Biochemist: How does a small protein hold a surface where lysines, which like water, lie beside greasy side chains that avoid it? Our target is a Type I restriction enzyme R protein N-terminal domain-containing protein from Bacteroidales.

Target sequence: MHLSLPAFEYKVKKQEKGLYIYDIIRKKYVLLTPEEWVRQHFIHYLIHYKNYAPALVAIEREIDVYGLKKRFDIVCYDRQGKPYLIVECKAASVPLSQQVFDQVFGYNLTLAARYVVVTNGRVHLCGYTNEKRIFCFLEDIPDFK

Starting 94-residue minibinder: MLEDLKKEMVDELKELGGYSDEKAEEKLEKLLEIVKELGIKSAEELDENSDEVYGKYFLVFDVDLDDPESVPINVEYYMMAFQMIKKYLEKLAQ

The two are predicted to dock like this:
């Protein structure tokens, strides 16, 4: 399955449990699964094509959402330390739909950051909840500003 | 029937990787052996153990680290193999 994300120069090695891929944010090799393949592509896409600063990107980060602690695949912070973009990654074999998006980001979780994304590496569902509490989809991932 | 399901999976592997009958059968037996060794008996159990299954399935389709296309190709084979085995387990339950 081809991803719709740009290729990047990755480092891989074989270990006991399978293939491992180098994560430039966590600075370690992690097990390469189909979901991890999507996550690594998305990290490099954000950094190299959308101007996200690596120092403001966290992987598998827990955030406090209205007193509940929730862990997200990728969290990008703004320069004030507030969550700017939250991303949940699925394997490319997982079809994305509004139903899948709603299962991942219920209304309250869409308020955890300025923007929220679900991606399977081929399709990206991205949006934000406006001041009237209506969720608005975007056509593309926002550039970091 | 079980033999019909195995033939379908062999045919899928041949189409996916361009394998001969013998090579596709070999790959299938390795995939099924992994499921058996992990004690997985249902599609639900396969999903519950997906990271470990994915890790072991990469070993079935060995990668050439000197070939820049080998990793993307193996990720595709791996995803297809997982879905193929999941369908197999679902059909066995019917």
């Amino acid at each position: 399955m081809h991803l719709s994300l740009p290729a990047f120069e990755y480092k891989v090695k074989k270990q006991e449990k399978g293939l491992y891929i180098y994560d430039i944010i966590r600075k370690k090799y992690v097990l390469l699964t189909p979901e991890e393949w999507v996550r690594q592509h998305f990290i490099h896409y954000l950094i190299h094509y959308k101007n996200y600063a690596p120092a403001l990107v966290a992987i598998e980060r827990e955030i406090d959402v209205y007193g509940l602690k929730k862990r997200f695949d990728i969290v990008c912070y703004d320069r004030q330390g507030k969550p700017y973009l939250i991303v949940e990654c699925k394997a490319a074999s997982v079809p994305l739909s509004q139903q899948v998006f709603d299962q991942v980001f219920g209304y309250n979780l869409t308020l955890a950051a300025r923007y929220v994304v679900v991606t399977n590496g081929r399709v990206h569902l991205c949006g934000y909840t406006n001041e009237k509490r209506i969720f608005c989809f975007l056509e593309d991932i926002p550039d970091f500003k | 029937m079980l033999e019909d399901l195995k033939k379908e999976m062999v045919d899928e592997l041949k189409e996916l990787g361009g394998y001969s009958d013998e090579k596709a059968e070999e790959k299938l037996e390795k995939l099924l052996e992994i499921v058996k060794e992990l004690g997985i008996k249902s599609a639900e159990e396969l999903d519950e153990n997906s990271d470990e299954v994915y890790g072991k399935y990469f070993l079935v389709f060995d990668v050439d680290l000197d070939d820049p296309e080998s990793v993307p190709i193996n990720v595709e084979y791996y995803m297809m193999a997982f879905q193929m085995i999941k369908k197999y387990l679902e059909k066995l339950a019917q």

Structural biologist: Every structure and binding effect here is predicted, and none is measured. The starting binder has no reliable placement on the target. It is our reference until a better mutant replaces it.

Biochemist: Does F58D/V63L, in the binder's helix 3 and the following loop, reduce predicted affinity?

Structural biologist: Yes, it reduces it. The edits trade a ring for a charge and lengthen a greasy side chain, but neither design docks convincingly, so contacts cannot explain why.

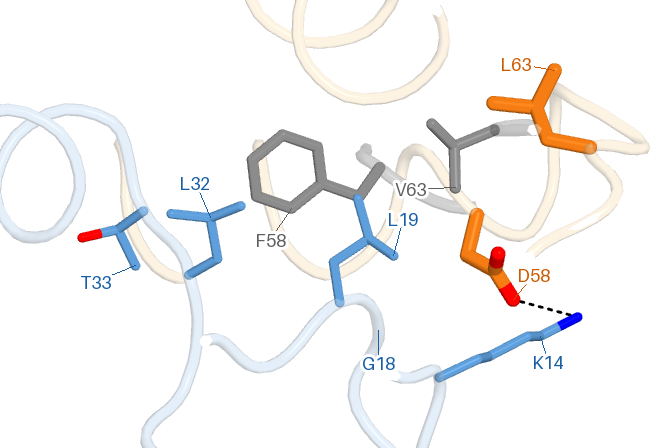
F58D/V63L near target Lys14, Gly18 and Leu19, with old side chains gray, new ones orange and target residues blue. The close-ups each come from a single predicted structure, whose polar contacts are dashed; the text counts only contacts that most of the models share.

Biochemist: Is complex formation favoured or disfavoured by V75F, in helix 4?

Structural biologist: Disfavoured, the predictions say. Phenylalanine is much bulkier, but there are no trustworthy contacts to compare.

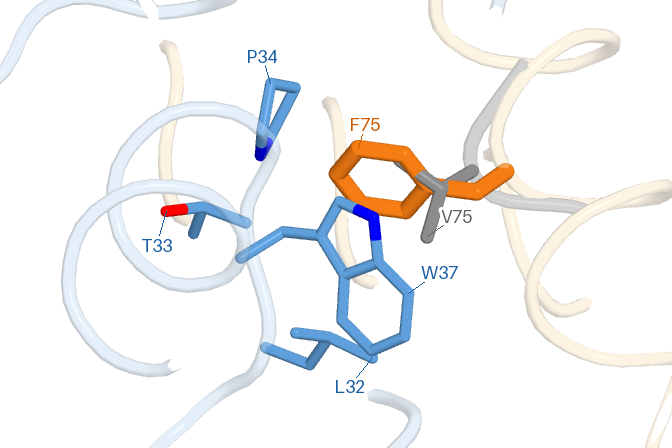
V75F beside target Leu32, Pro34 and Trp37.

Biochemist: M9W/M79N replaces methionines in helices 1 and 4. Is it an improvement or a regression?

Structural biologist: A large predicted improvement, and it becomes the reference. The binder now has a defined position, with its Asn79 against target Pro34 and hydrogen-bonded to target Ser93. Its Trp9 makes no consistent target contact, so Asn79 is the likelier cause, though neither edit is tested alone.

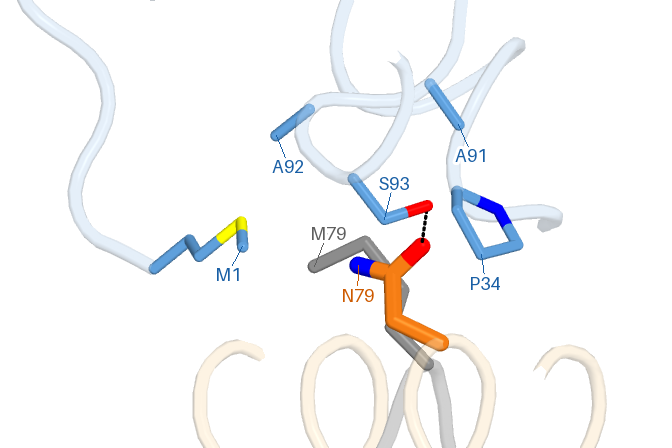
M79N with target Pro34 and Ser93.

Biochemist: Binder Val63 touches target Lys14 and Leu19, with a backbone hydrogen bond to that lysine, while binder Val75 meets target Pro34 and Trp37. Does V63Q/V75K reduce affinity?

Structural biologist: Yes, predicted affinity falls sharply, and the placement becomes uncertain. Both edits put polar groups where valines were, and these are probably costly to shield from water.

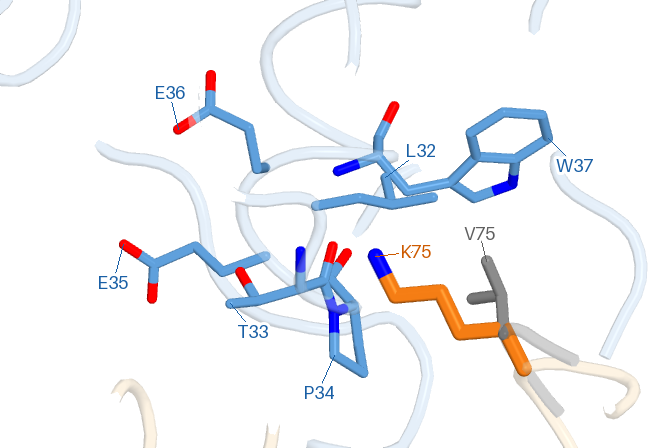
V75K overlaid on the reference pose, near target Pro34 and Trp37.

Biochemist: F58Q/V63Q/L65F changes that Val63 again, along with binder Phe58, against target Gly18, and the binder loop's Leu65, against target Val12, Lys13 and Lys14. Is association favoured or disfavoured?

Structural biologist: Strongly disfavoured in the predictions, with no dependable docking. The target's strands may need nonpolar partners of a particular shape, but the edits cannot be separated.

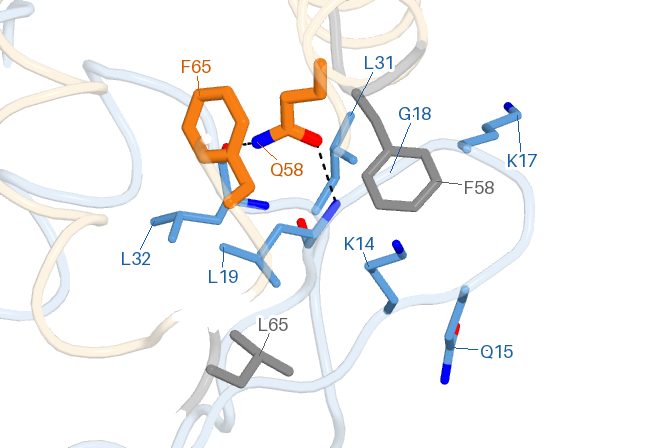
F58Q/L65F near target Lys14, Gly18 and Leu19.

Biochemist: With binder Val75 now resting on target Pro34 and Trp37, is V75F an improvement or a regression?

Structural biologist: A large predicted regression, leaving no clear binding position. Being hydrophobic is apparently not enough here, and the rigid ring probably does not fit.

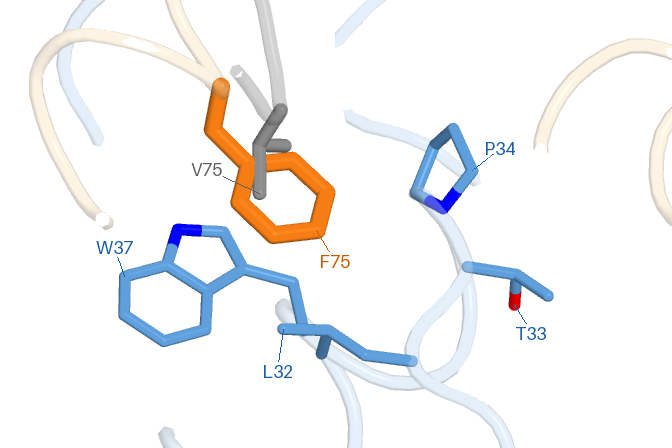
V75F with target Thr33, Pro34 and Trp37.

Biochemist: Binder Glu76, in helix 4, touches target Met1 and hydrogen-bonds to its backbone. Does E76L reduce affinity?

Structural biologist: Yes, modelled affinity drops. The leucine still touches Met1, but its side chain cannot hydrogen-bond, which likely explains the loss.

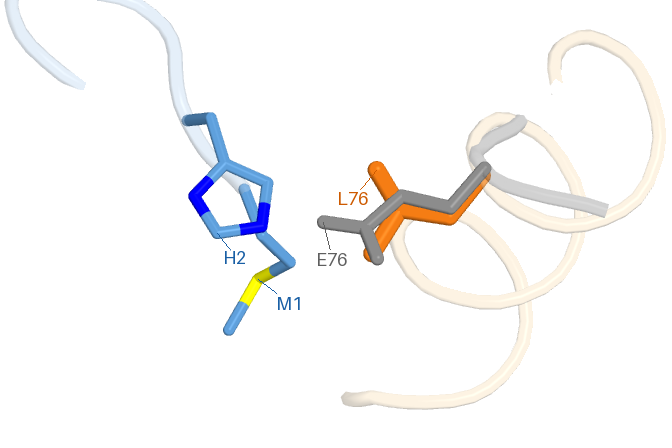
E76L beside target Met1 and His2.

Biochemist: K56R/F58L/E76H alters binder Lys56, which grazes target Lys17 from helix 3, plus the partners of target Gly18 and Met1. Is the complex favoured or disfavoured?

Structural biologist: It is computed to be heavily disfavoured. No credible arrangement remains, so contacts cannot identify the responsible edit.

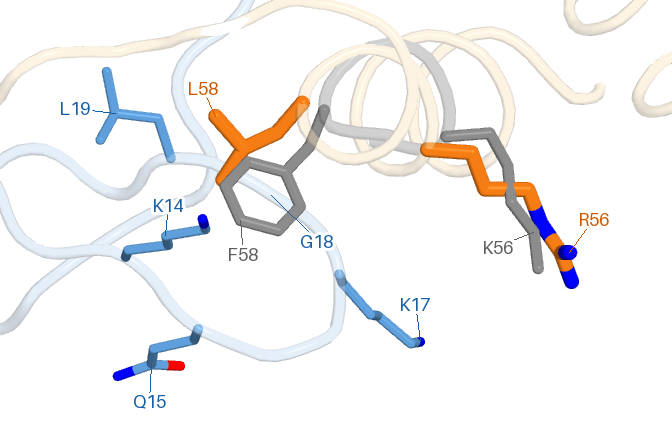
K56R/F58L near target Lys17 and Gly18.

Biochemist: F58A/V75T removes the ring against target Gly18 and puts a hydroxyl by target Pro34 and Trp37. Improvement or regression?

Structural biologist: Neither; predicted binding is on par, and the reference stays. Binder Ala58 meets target Leu19, and binder Thr75 meets target Leu32 and Trp37. Binder Asn79 loses its packing against target Ser93, but binder Leu59 reaches target Lys14 and Gly18, and binder Tyr78 hydrogen-bonds to the backbone of target Leu32. Gains may offset losses, helped by threonine's valine-like shape.

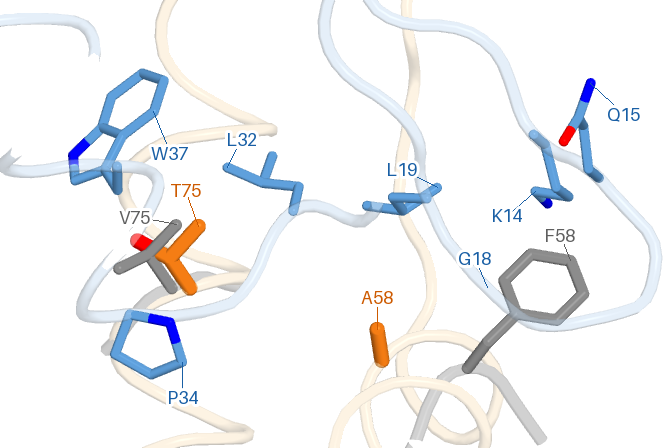
F58A/V75T with target Leu19, Leu32 and Trp37.

Biochemist: Binder Tyr54, in helix 3, covers target Thr33 and Pro34, and binder Leu65 lies along target Val12 to Lys14. Does Y54T/L65F reduce affinity?

Structural biologist: Yes, expected affinity is far lower, and the docking turns unreliable. Losing the tyrosine's broad face, crowding the loop, or both could be responsible.

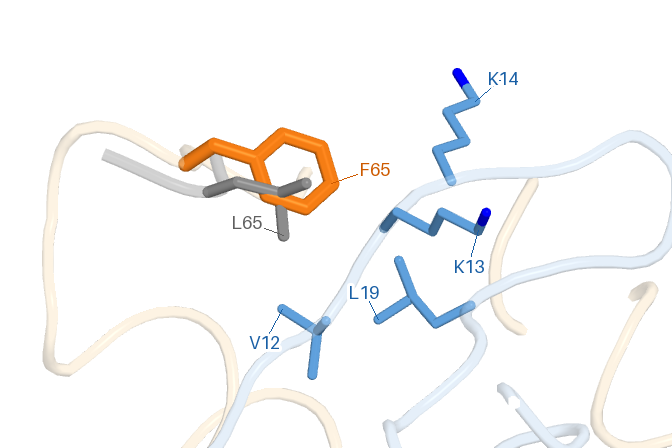
L65F beside target Val12, Lys13 and Lys14.

Biochemist: Is complex formation favoured or disfavoured by V75M, at the valine against target Pro34 and Trp37?

Structural biologist: Favoured, by prediction, and this mutant becomes the reference. Binder Met75 contacts target Leu32 and Trp37. Its flexible, unbranched chain plausibly settles into a space that phenylalanine cannot.

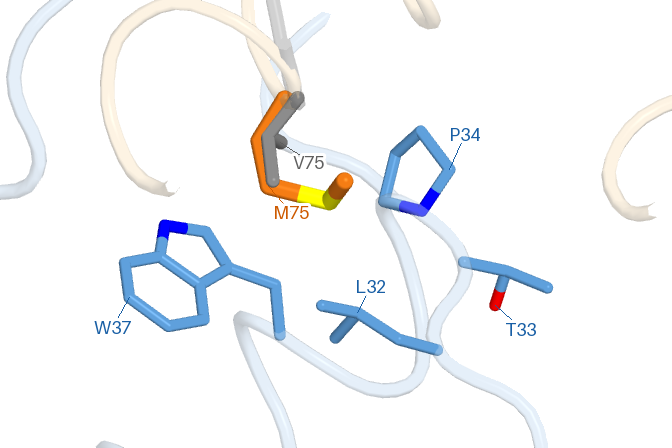
V75M among target Leu32, Pro34 and Trp37.

Biochemist: Binder Leu65 now touches target Val12 and Lys13, while binder Gln83, in helix 4, skims target Ser93. Is L65D/Q83N an improvement or a regression?

Structural biologist: A severe regression in modelled binding, with no settled position. I suspect the aspartate, a poor substitute for leucine against a valine, although Q83N could contribute.

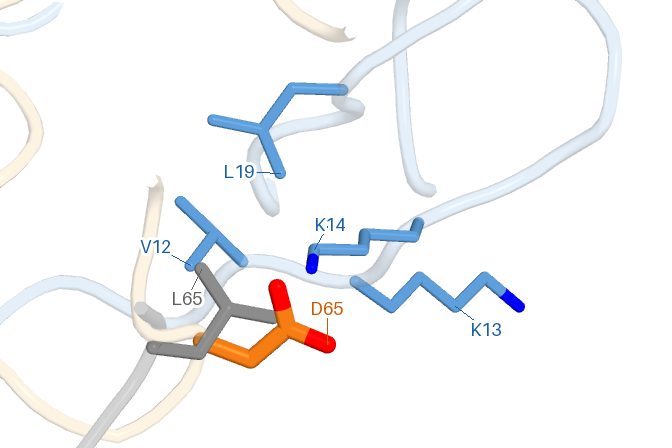
L65D near target Val12 and Lys13.

Biochemist: In helix 4, binder Pro72 meets target Trp37, binder Met75 meets target Leu32 and Trp37, and binder Tyr78 meets target Pro34. Does P72T/M75S/Y78H reduce affinity?

Structural biologist: Yes, the predicted loss is large, and no well-defined complex remains. Together these more polar side chains probably strip away much of the hydrophobic contact.

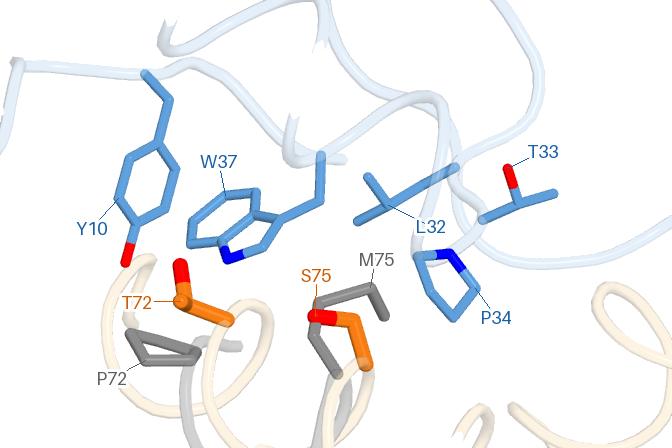
P72T/M75S overlaid on the reference pose, with target Leu32, Pro34 and Trp37.

Biochemist: Binder Phe82, also in helix 4, has no persistent target contact. Does F82R favour or disfavour association?

Structural biologist: It greatly disfavours it in the predictions, leaving the placement in doubt. Interface contacts do not explain this; perhaps the ring supports the binder's own fold.

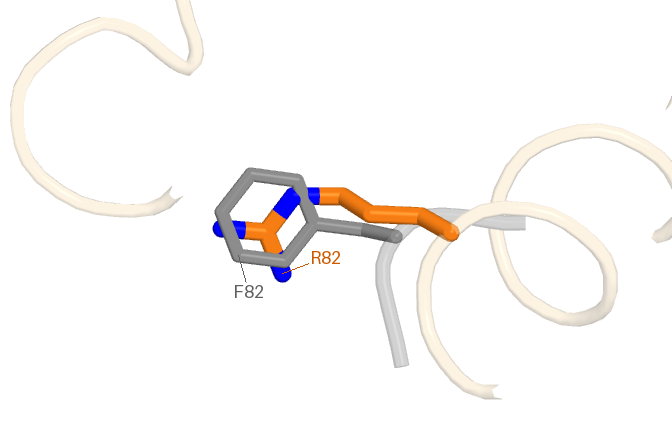
F82R overlaid on the reference pose, with no target residue close enough to draw.

Biochemist: Binder Val63 sits against target Lys14 and Leu19. Is V63E an improvement or a regression?

Structural biologist: A major predicted regression, without a convincing pose. Glutamate might seem a natural partner for lysine, but the valine probably uses that lysine's hydrocarbon stem and the neighbouring leucine, where a charge is unwelcome.

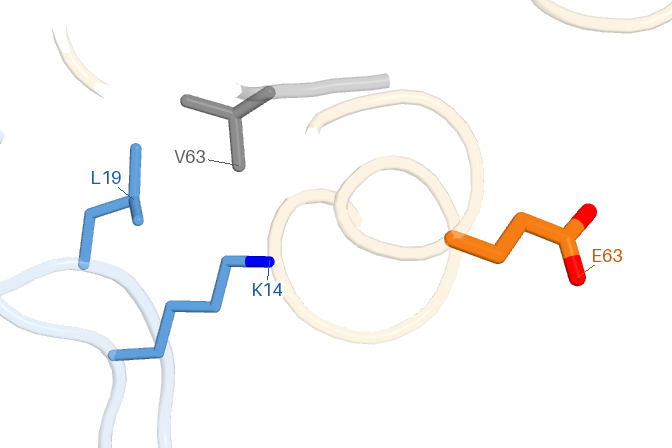
V63E overlaid on the reference pose, beside target Lys14 and Leu19.

Biochemist: Binder Ala24 and Tyr57, in helices 2 and 3, lack stable target contacts, while binder Glu76 hydrogen-bonds to target Met1. Does A24I/Y57F/E76T reduce affinity?

Structural biologist: No, it raises predicted affinity, and all three edits enter the reference. Binder Thr76 keeps both the packing against Met1 and the hydrogen bond to its backbone, and binder Met75 gains target Pro34. Binder Ile24 and Phe57 still make no regular target contact. They might firm up the fold, but no single edit can take the credit.

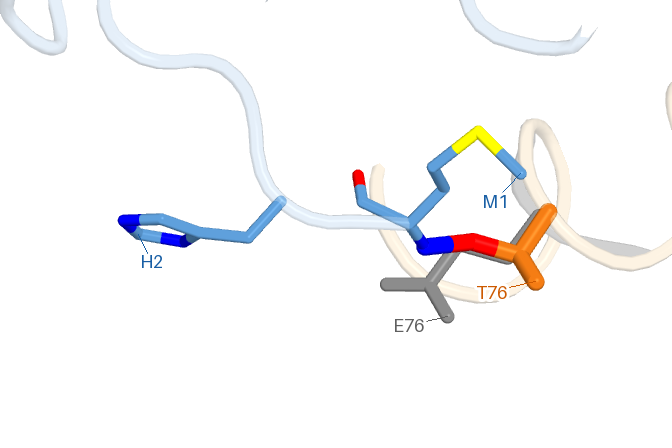
E76T beside target Met1 and His2.

Biochemist: E69V/P72T/Y78M changes binder Glu69, in helix 4 with no lasting target contact, plus the proline on target Trp37 and the tyrosine on target Pro34. Is the complex favoured or disfavoured?

Structural biologist: Strongly disfavoured, as modelled. Binder Val69 reaches target His2, and binder Thr72 touches target Leu3 and hydrogen-bonds to target Trp37. The binder's loop also gains contacts with target Tyr10, Leu19 and Trp37. However, binder Met78 only brushes target Pro34, binder Phe58 leaves target Lys14 and Gly18, and binder Val63 leaves target Leu19. The new contacts apparently cannot replace the original fit.

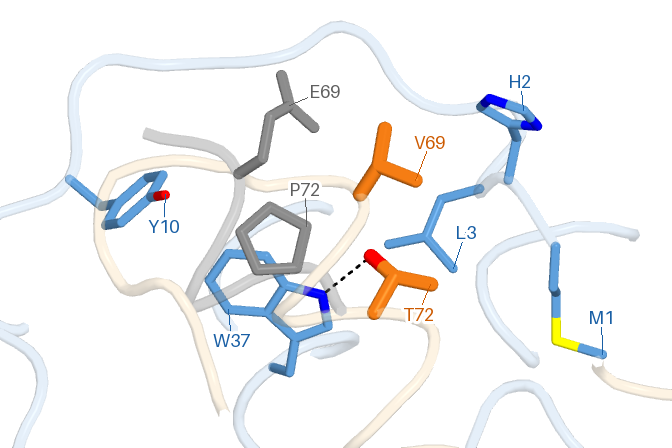
E69V/P72T with target His2, Leu3 and Trp37.

Biochemist: Binder Met80, in helix 4, has no consistent target partner. Is M80L an improvement or a regression?

Structural biologist: Neither; computed binding is about the same, so the edit is not kept. Binder Leu80 grazes target Met1, while binder Asn79 and Gln83 gain packing against target Met1 and Ser93, respectively. These contacts seem to add little.

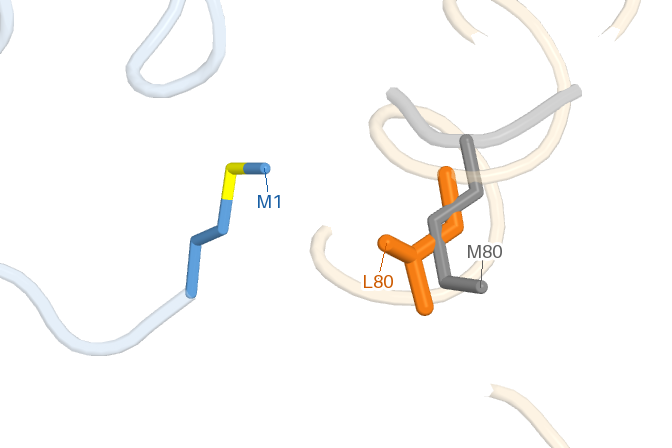
M80L near target Met1.

Biochemist: Which design comes out best overall?

Structural biologist: The one carrying M9W/A24I/Y57F/V75M/E76T/M79N. It is predicted to bind far better than the start, with a confidently modelled interface.

Final sequence: MLEDLKKEWVDELKELGGYSDEKIEEKLEKLLEIVKELGIKSAEELDENSDEVYGKFFLVFDVDLDDPESVPINMTYYNMAFQMIKKYLEKLAQ

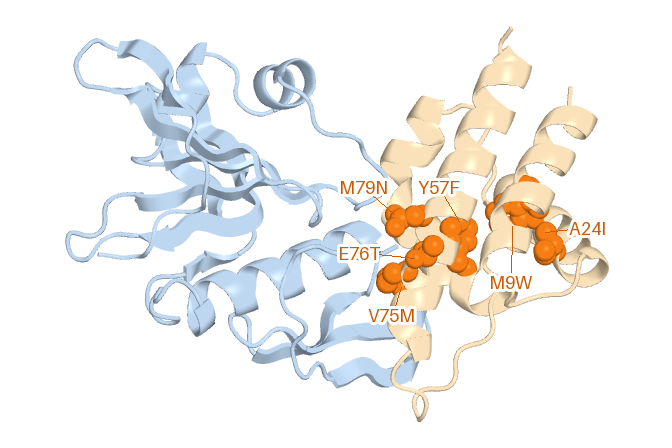
The final complex, with the target pale blue, the binder pale orange and side chains that differ from the start as orange spheres.

Biochemist: So what does this target want from a binder?

Structural biologist: The predictions favour a close nonpolar fit over target Leu32, Pro34 and Trp37, supplied by binder Tyr54, Val71, Pro72, Met75 and Tyr78. At binder position 75, flexible methionine does best, valine serves, and threonine is tolerated alongside F58A. Binder Phe58, Val63 and Leu65 cover the target's strands around Val12, Lys14 and Leu19, though the ring is dispensable in that same mutant.

They also favour polar side chains that have hydrogen-bond partners: threonine or glutamate at binder position 76 for the backbone of target Met1, and probably binder Asn79 for target Ser93.

On the binder, they argue against phenylalanine at 75, leucine at 76, and negative charge at 63 and probably 65. They also favour keeping Phe82 over arginine, even though it makes no consistent contact with the target.